The target is a toxin of the RelE/ParE family, from a type II toxin-antitoxin system of a Betaproteobacteria bacterium: MTRRVILRERAQNDLRSAFEWYESQRRGLGEAFLAAVGERLESIAAFPNANPVIWREMRRAIVSRFPYLVFYIPKAERIDVLAVLHHARNPADWPSR

The starting binder is a nanobody (VHH): QVQLQESGGGLVQAGGSLRLSCAASGNISSVKAMGWYRQAPGKERELVASITRGGSTNYADSVKGRFTISRDNAKNTVYLQMNSLKPEDTAVYYCAASLLILRNADGTIDGGIAYWGQGTQVTVSS

In silico complex, binder last:
């Protein structure tokens, strides 16, 4: 049974901001971005420990075809997605909790 | 970008009814689900009802049988019909829109809210 995936507030805002930026570049590109994120979240739900740990229990997964990273913590009952960030972002901006 | 505009809130006596409306505008083709959340003073915001683009609905246990969510796709508007209102339903009600539906959700918009309305006050007097 796959664990429930929960997007925390920062991750929600990250998705919206990236979506709006991609849509401003080309109509439909934001939708493609969201589809790629959805695919990654399904993979995370199925194989929560497949991606490398980068700090304590926080793991980092790559979004296919887009230069974005998903930061998440697999917990006993659920998986918390903390942020979705462009891979060029300063590591100081990465979530720490 | 999506903008959400709530209307229909107000003051009503216990046992009464209200109908909330939420009109969506902007880049609405990417919205996968819409819903209503509420927040009472001193409490966390909680899901009340949600509806997907395909028509699947979900309700909080506390409102099942009393509230009905519906969608008019031609008007890009979601409605919340609230019947048999109780003082415990007093809260600010927020319209919400999601760009992503998580597979494991039983119709709830779990953490996937991209856009929020400004909120509309519902007050149920005893």
């Amino acid at each position: 049974m796959t664990r429930r995936v929960i997007l925390r507030e920062r991750a929600q805002n990250d998705l919206r901001s990236a979506f709006e930026w991609y849509e401003s570049q080309r109509r439909g590109l934001g939708e493609a971005f969201l589809a790629a994120v959805g695919e990654r979240l399904e993979s995370i739900a199925a194989f929560p420990n497949a991606n490398p740990v980068i700090w304590r229990e926080m793991r980092r997964a790559i979004v296919s075809r887009f230069p974005y990273l998903v930061f998440y913590i697999p917990k006993a009952e659920r998986i918390d997605v903390l942020a979705v960030l462009h891979h060029a972002r300063n590591p100081a901006d990465w979530p720490s909790r | 970008q999506v903008q959400l505009q709530e209307s229909g809130g107000g003051l009503v006596q216990a046992g009464g009814s209200l109908r909330l409306s939420c009109a969506a505008s902007g880049n609405i083709s990417s919205v996968k689900a819409m819903g209503w959340y509420r927040q009472a003073p001193g409490k966390e915001r909680e899901l009340v009802a949600s509806i997907t683009r395909g028509g699947s609905t979900n309700y909080a246990d506390s409102v099942k049988g009393r509230f009905t969510i519906s969608r008019d796709n031609a008007k890009n508007t979601v409605y919340l019909q609230m019947n048999s209102l109780k003082p415990e339903d007093t809260a600010v009600y927020y319209c919400a829109a999601s760009l992503l539906i998580l597979r494991n959700a039983d119709g709830t918009i779990d953490g996937g809210i991209a856009y929020w309305g400004q909120g509309t006050q519902v007050t149920v007097s005893s």

The site spans the target's helical residues from Gln12 to Ala45 and its N-terminal loop and strand, Thr2 to Leu7. The nanobody meets it mainly through CDR3, where all swaps lie unless noted. Numbering is sequential along each chain. All structures and outcomes here are computed, not measured, so real binding may differ. Each variant is made from and compared with the reference, the best design so far.

## Variant 1

Binder Leu99 packs against target Phe19 and Leu34. What does Leu99→Ala do?

Prediction: Binding is greatly impaired, and no reliable pose emerges. Alanine is probably too short to cover this hydrophobic patch.

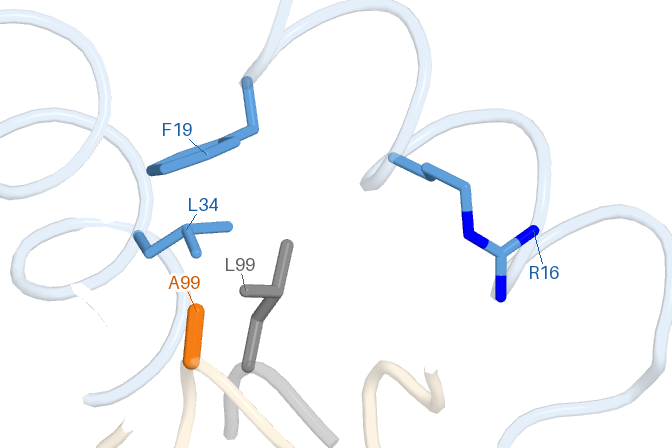
Leu99→Ala with target Arg16, Phe19 and Leu34, showing the old side chain in gray, the new in orange and the target in blue. The close-ups each come from a single predicted structure, whose polar contacts are dashed; the text follows the consensus of the predictions, so the two can differ.

## Variant 2

Ser98 has no steady target contact, Arg103 grazes target Glu42, Asn104 rests on Arg4, and Gly112 skims Gln12. How do Ser98→Gly, Arg103→Asn, Asn104→Tyr and Gly112→Ala fare together?

Prediction: This is a poorer predicted binder. Its pose is uncertain, and no single swap can be blamed.

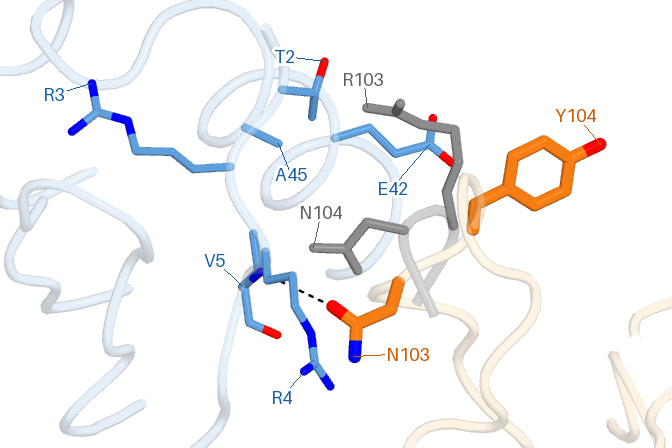
Arg103→Asn and Asn104→Tyr with target Arg4, Val5 and Glu42.

## Variant 3

Besides the contacts of Leu99 and Gly112, Asp110 packs on target Arg4 and Ile6 and forms a salt bridge with Arg4. Binder Tyr115 lies against target Arg16 and Glu20, hydrogen-bonding to the latter. What follows from Leu99→Phe, Asp110→Asn, Gly112→Gln and Tyr115→Glu?

Prediction: Predicted affinity decreases sharply, leaving no trustworthy pose. Removing the charge opposite Arg4 and adding a like charge near Glu20 could both contribute.

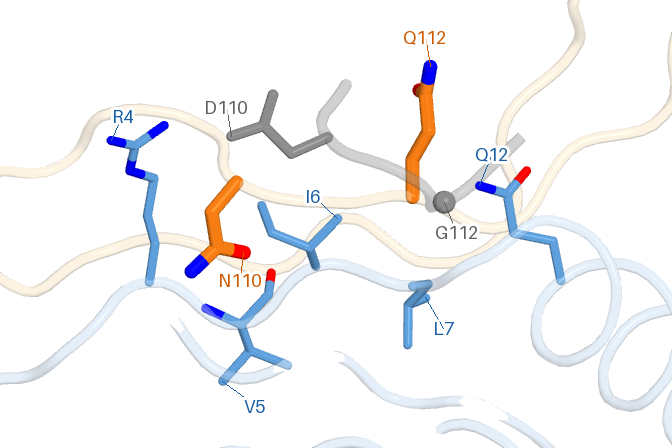
Asp110→Asn and Gly112→Gln with target Arg4, Ile6 and Gln12.

## Variant 4

Gly111 makes a backbone hydrogen bond to target Gln12. What if Gly111→Ile joins Leu99→Ile, Asp110→Glu and Tyr115→Ala, at the contacts just described?

Prediction: The modelled interface deteriorates, and the binder's placement is unclear. Isoleucine may restrict the loop where glycine was flexible, though the other swaps confound this.

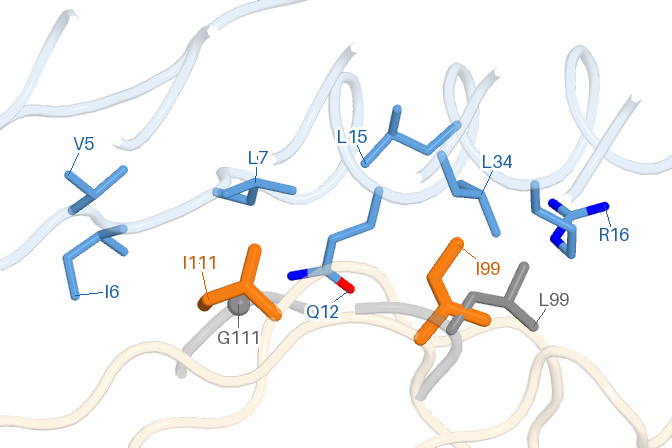
Gly111→Ile and Leu99→Ile, laid onto the earlier design's pose, with target Gln12, Leu15 and Leu34.

## Variant 5

Leu100 brushes target Leu15, Leu34, Gly38 and Leu41. Arg103 lightly touches Glu42, as Ile113 does Gln12, which also bonds to Gly111's backbone. What comes of Leu100→Ala, Arg103→Lys, Gly111→Thr and Ile113→Leu?

Prediction: The set is predicted to impair binding severely, with no dependable pose. Lost hydrophobic bulk at 100 or a stiffer backbone at 111 might be responsible.

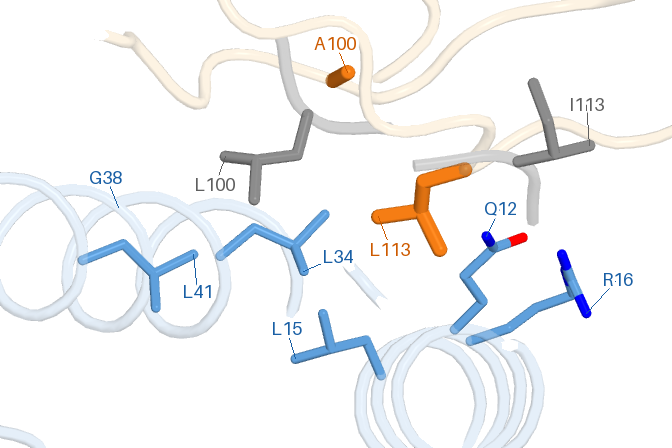
Ile113→Leu and Leu100→Ala with target Gln12, Leu15, Leu34 and Leu41.

## Variant 6

Arg103 sits at the edge of target Glu42, and Asn104 against Arg4. How do Arg103→Ile and Asn104→Glu affect binding?

Prediction: Predicted affinity decreases. Glutamate might have paired with Arg4, but the pose is too uncertain to explain the result.

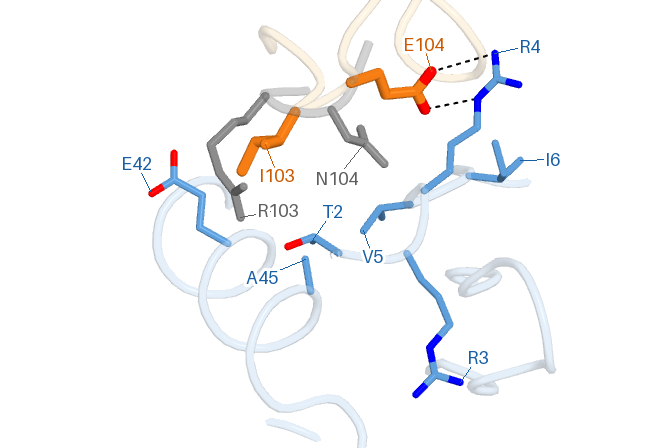
Arg103→Ile and Asn104→Glu with target Arg4, Glu42 and Ala45.

## Variant 7

What does Leu99→Phe do alone, where leucine meets target Phe19 and Leu34?

Prediction: The variant is a poorer predicted binder and finds no convincing pose. Since alanine also loses, the patch seems to need leucine's size and shape as well as hydrophobicity.

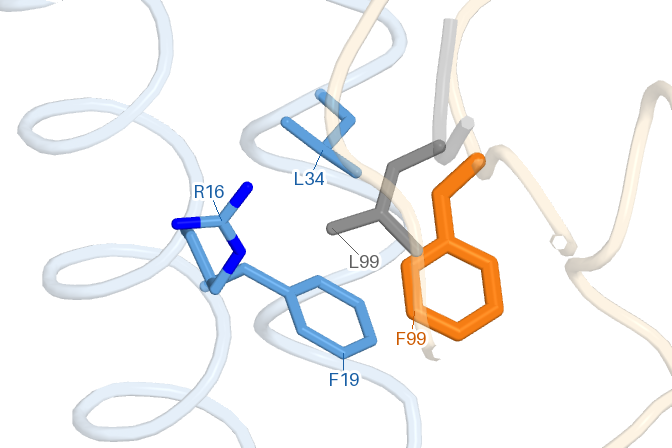
Leu99→Phe with target Arg16, Phe19 and Leu34.

## Variant 8

Ala114 packs on target Arg16 and hydrogen-bonds to it through its backbone. What is the effect of Ala114→Phe?

Prediction: The modelled interface improves, and this becomes the reference. Phe114 gives up the hydrogen bond but packs against target Leu15, Arg16 and Leu34, probably burying nonpolar surface that alanine cannot reach.

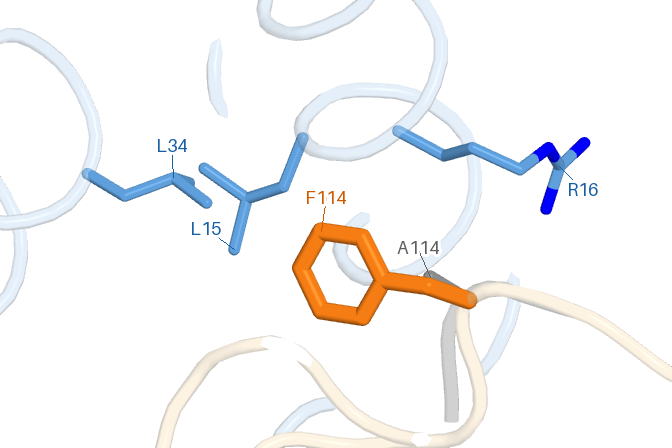
Ala114→Phe with target Leu15, Arg16 and Leu34.

## Variant 9

In the new reference, Asn104 has no steady target contact. What does Asn104→Tyr change?

Prediction: Predicted affinity is about the same, so the reference stays. Tyr104 packs on target Arg4 and hydrogen-bonds to Val5's backbone. At target Glu31, binder Ser30 gains a hydrogen bond while Lys32 loses its salt bridge, so gains and losses may cancel.

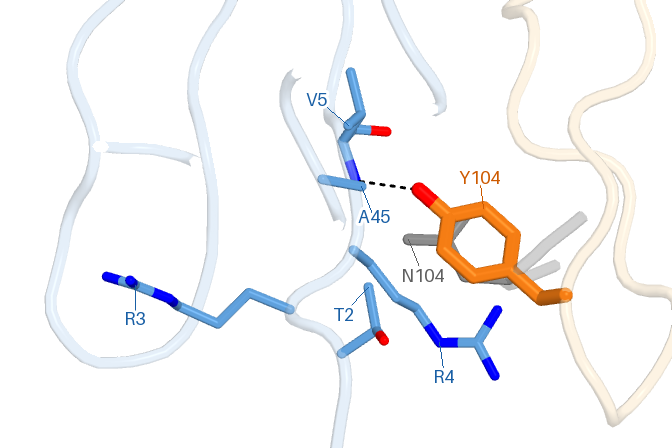
Asn104→Tyr with target Arg4, Val5 and Ala45.

## Variant 10

Arg103 now packs against target Glu42. How does Arg103→Asn fare alone?

Prediction: The swap is predicted to improve binding and is carried forward. Asn103 lies on target Arg4 and hydrogen-bonds to Val5's backbone. Binder Ile113 gains a backbone bond to Arg16, while Ser30 leaves Phe19. A small neutral amide may suit Arg4's neighborhood better than another positive charge.

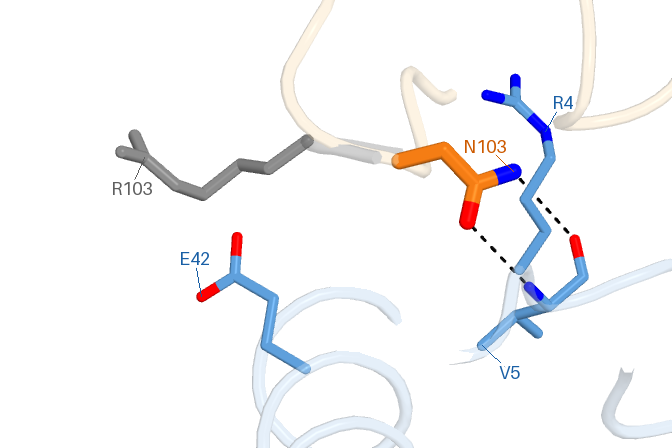
Arg103→Asn with target Arg4, Val5 and Glu42.

## Variant 11

Leu102 nestles against target Leu7 and Leu41. What happens with Leu102→Asp?

Prediction: Predicted affinity decreases steeply, and no credible pose remains. Burying a carboxylate between leucines would cost its hydration and offer no partner in return.

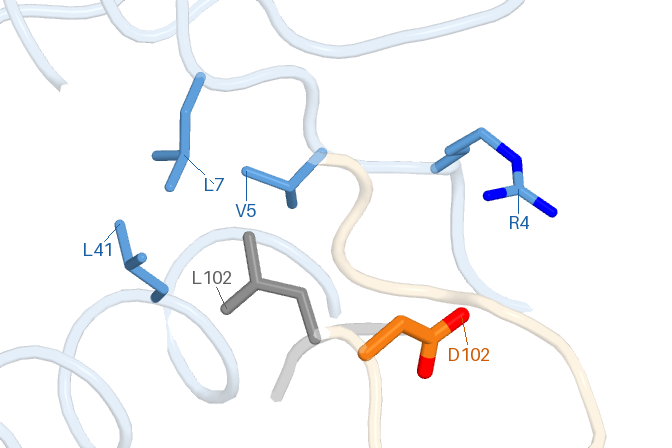
Leu102→Asp with target Val5, Leu7 and Leu41.

## Variant 12

Gly54, in CDR2, and Ser98 have no steady target contacts. Thr108 hydrogen-bonds to target Arg4, and Gly112 grazes Leu7 and Gln12. What do Gly54→Asp, Ser98→Gly, Thr108→Ser and Gly112→Ala do together?

Prediction: The modelled interface deteriorates badly. Ser108 only brushes Arg4, Ala112 only Leu7, and the other two still make no steady contact. Ile113's bond to Arg16 passes to Phe114. These modest shifts do not account for so large a loss.

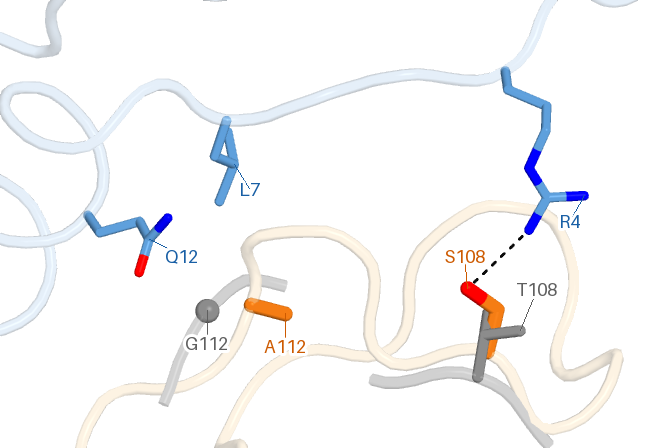
Thr108→Ser and Gly112→Ala with target Arg4, Leu7 and Gln12.

## Variant 13

Asn104 makes no steady contact, while Ile113's backbone bonds to target Arg16. What results from Asn104→Tyr with Ile113→Leu?

Prediction: This is a much poorer predicted binder. Tyr104 finds no lasting partner. Leu113 packs on target Gln12, Leu15, Arg16 and Leu34, while Phe114 stops packing on the last two. The neighbors may compete for one patch, but the cause is unclear.

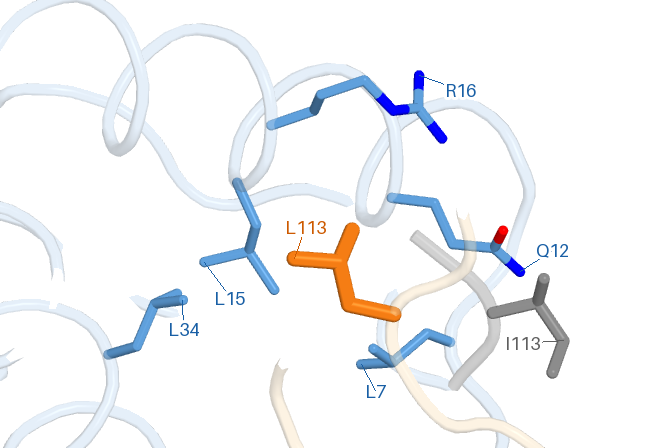
Ile113→Leu, with the old binder laid onto the new pose, beside target Gln12, Leu15, Arg16 and Leu34.

## Variant 14

Ala105 has no steady target contact, and Asp110 forms a salt bridge with target Arg4. How do Ala105→Ser and Asp110→Tyr fare?

Prediction: The pair is predicted to impair binding greatly. Ser105 stays unengaged, and Tyr110 merely skims target Val5. Binder Asp106 also loses its salt bridge to Arg4, so the likely cost is two ion pairs lost with little replacing them.

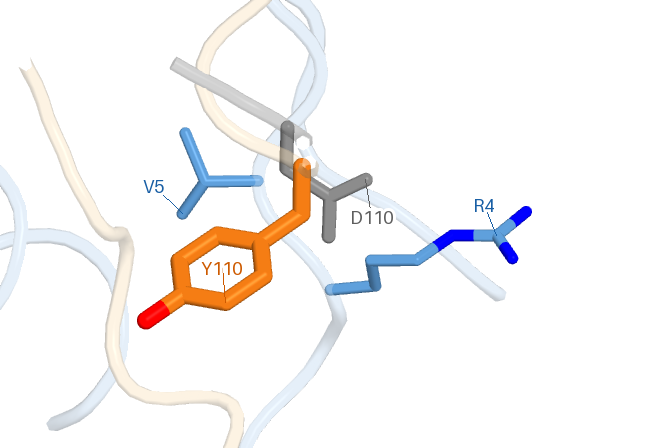
Asp110→Tyr with target Arg4 and Val5.

## Variant 15

Asp110 pairs with target Arg4, and Ile113's backbone bonds to Arg16. What about Asp110→Tyr with Ile113→Leu?

Prediction: Predicted affinity increases, and both swaps enter the reference. Tyr110 packs on Arg4 and hydrogen-bonds to Val5's backbone, contacts that Asn103 relinquishes. Leu113 packs on target Gln12, Leu15 and Leu34, and binder Leu100 reaches Val37. Each swap has appeared in losing combinations, so the gain probably depends on how they seat the loop together.

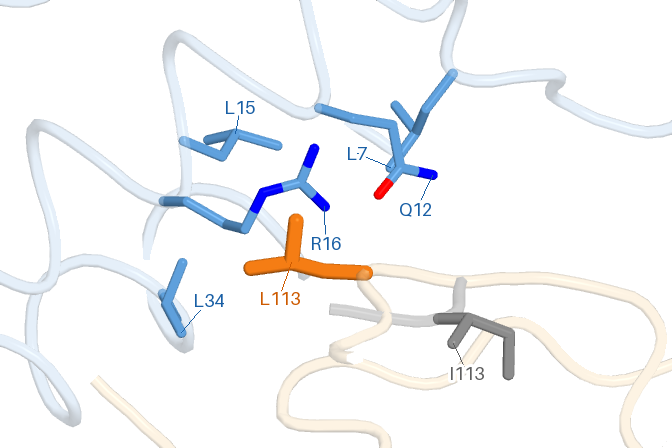
Ile113→Leu, with the old binder laid onto the new pose, beside target Gln12, Leu15 and Leu34.

## Variant 16

Asn104 now hydrogen-bonds to target Arg4, and Gly112's backbone to Gln12. Ala105 and Thr108 lack steady contacts. What follows from Asn104→Tyr, Ala105→Ser, Thr108→Ser and Gly112→Ala?

Prediction: The modelled interface improves, and all four are kept. Tyr104 packs on target Thr2, Arg4 and Ala45 and hydrogen-bonds to Val5's backbone. Ser105 bonds to Thr2, Ala112 retains the Gln12 bond, and Ser108 remains unengaged. Binder Leu102 adds packing on Gly38 and Glu42. Fuller coverage of the target's N-terminus may explain the gain, though no swap is isolated.

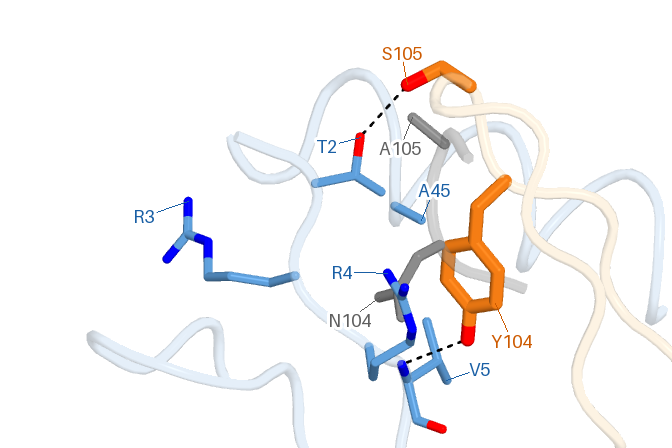
Asn104→Tyr and Ala105→Ser, with the old binder laid onto the new pose, beside target Thr2, Arg4, Val5 and Ala45.

## What the target wants

Variant 16 is the best design overall, a far better predicted binder than the start, with a confidently modelled interface: QVQLQESGGGLVQAGGSLRLSCAASGNISSVKAMGWYRQAPGKERELVASITRGGSTNYADSVKGRFTISRDNAKNTVYLQMNSLKPEDTAVYYCAASLLILNYSDGSIYGALFYWGQGTQVTVSS

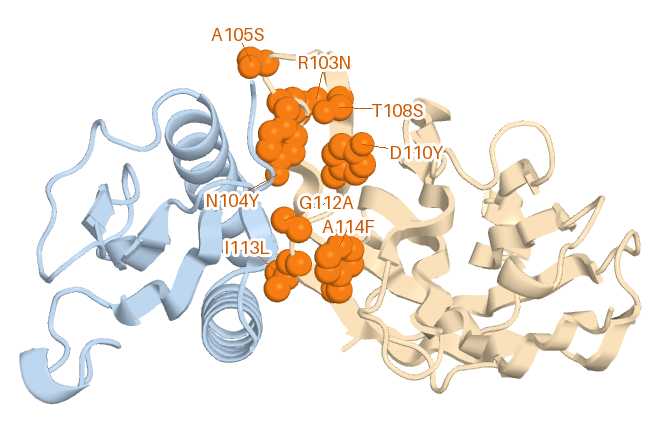
The final complex, with the target pale blue, the binder pale orange and side chains that differ from the start as orange spheres.

The predictions favor a hydrophobic center built from binder leucines: Leu99 against target Phe19 and Leu34, Leu102 against Val5 and Leu41, and, in the right company, Leu113 against Leu7, Leu15 and Leu34. Phenylalanine is favored over alanine at binder position 114, although in the final pose it contributes backbone hydrogen bonds to target Gln12 and Arg16 rather than packing. Binder Tyr115 also rests on Arg16.

At the other end of the site, the predictions favor neutral residues that pack and hydrogen-bond. Binder Tyr104 and Tyr110 cover target Arg4, Ser105 reaches Thr2, and Asn103 ends up bonded to Glu42. The tyrosines and Leu113 appear in both gains and losses, so they should be judged along with the rest of the loop.

The predictions argue against shrinking or enlarging Leu99, putting an acidic residue at 102, and giving up salt bridges to target Arg4 without replacement contacts. Replacing binder Gly111 or Tyr115 also looks risky, though that evidence comes only from combined swaps.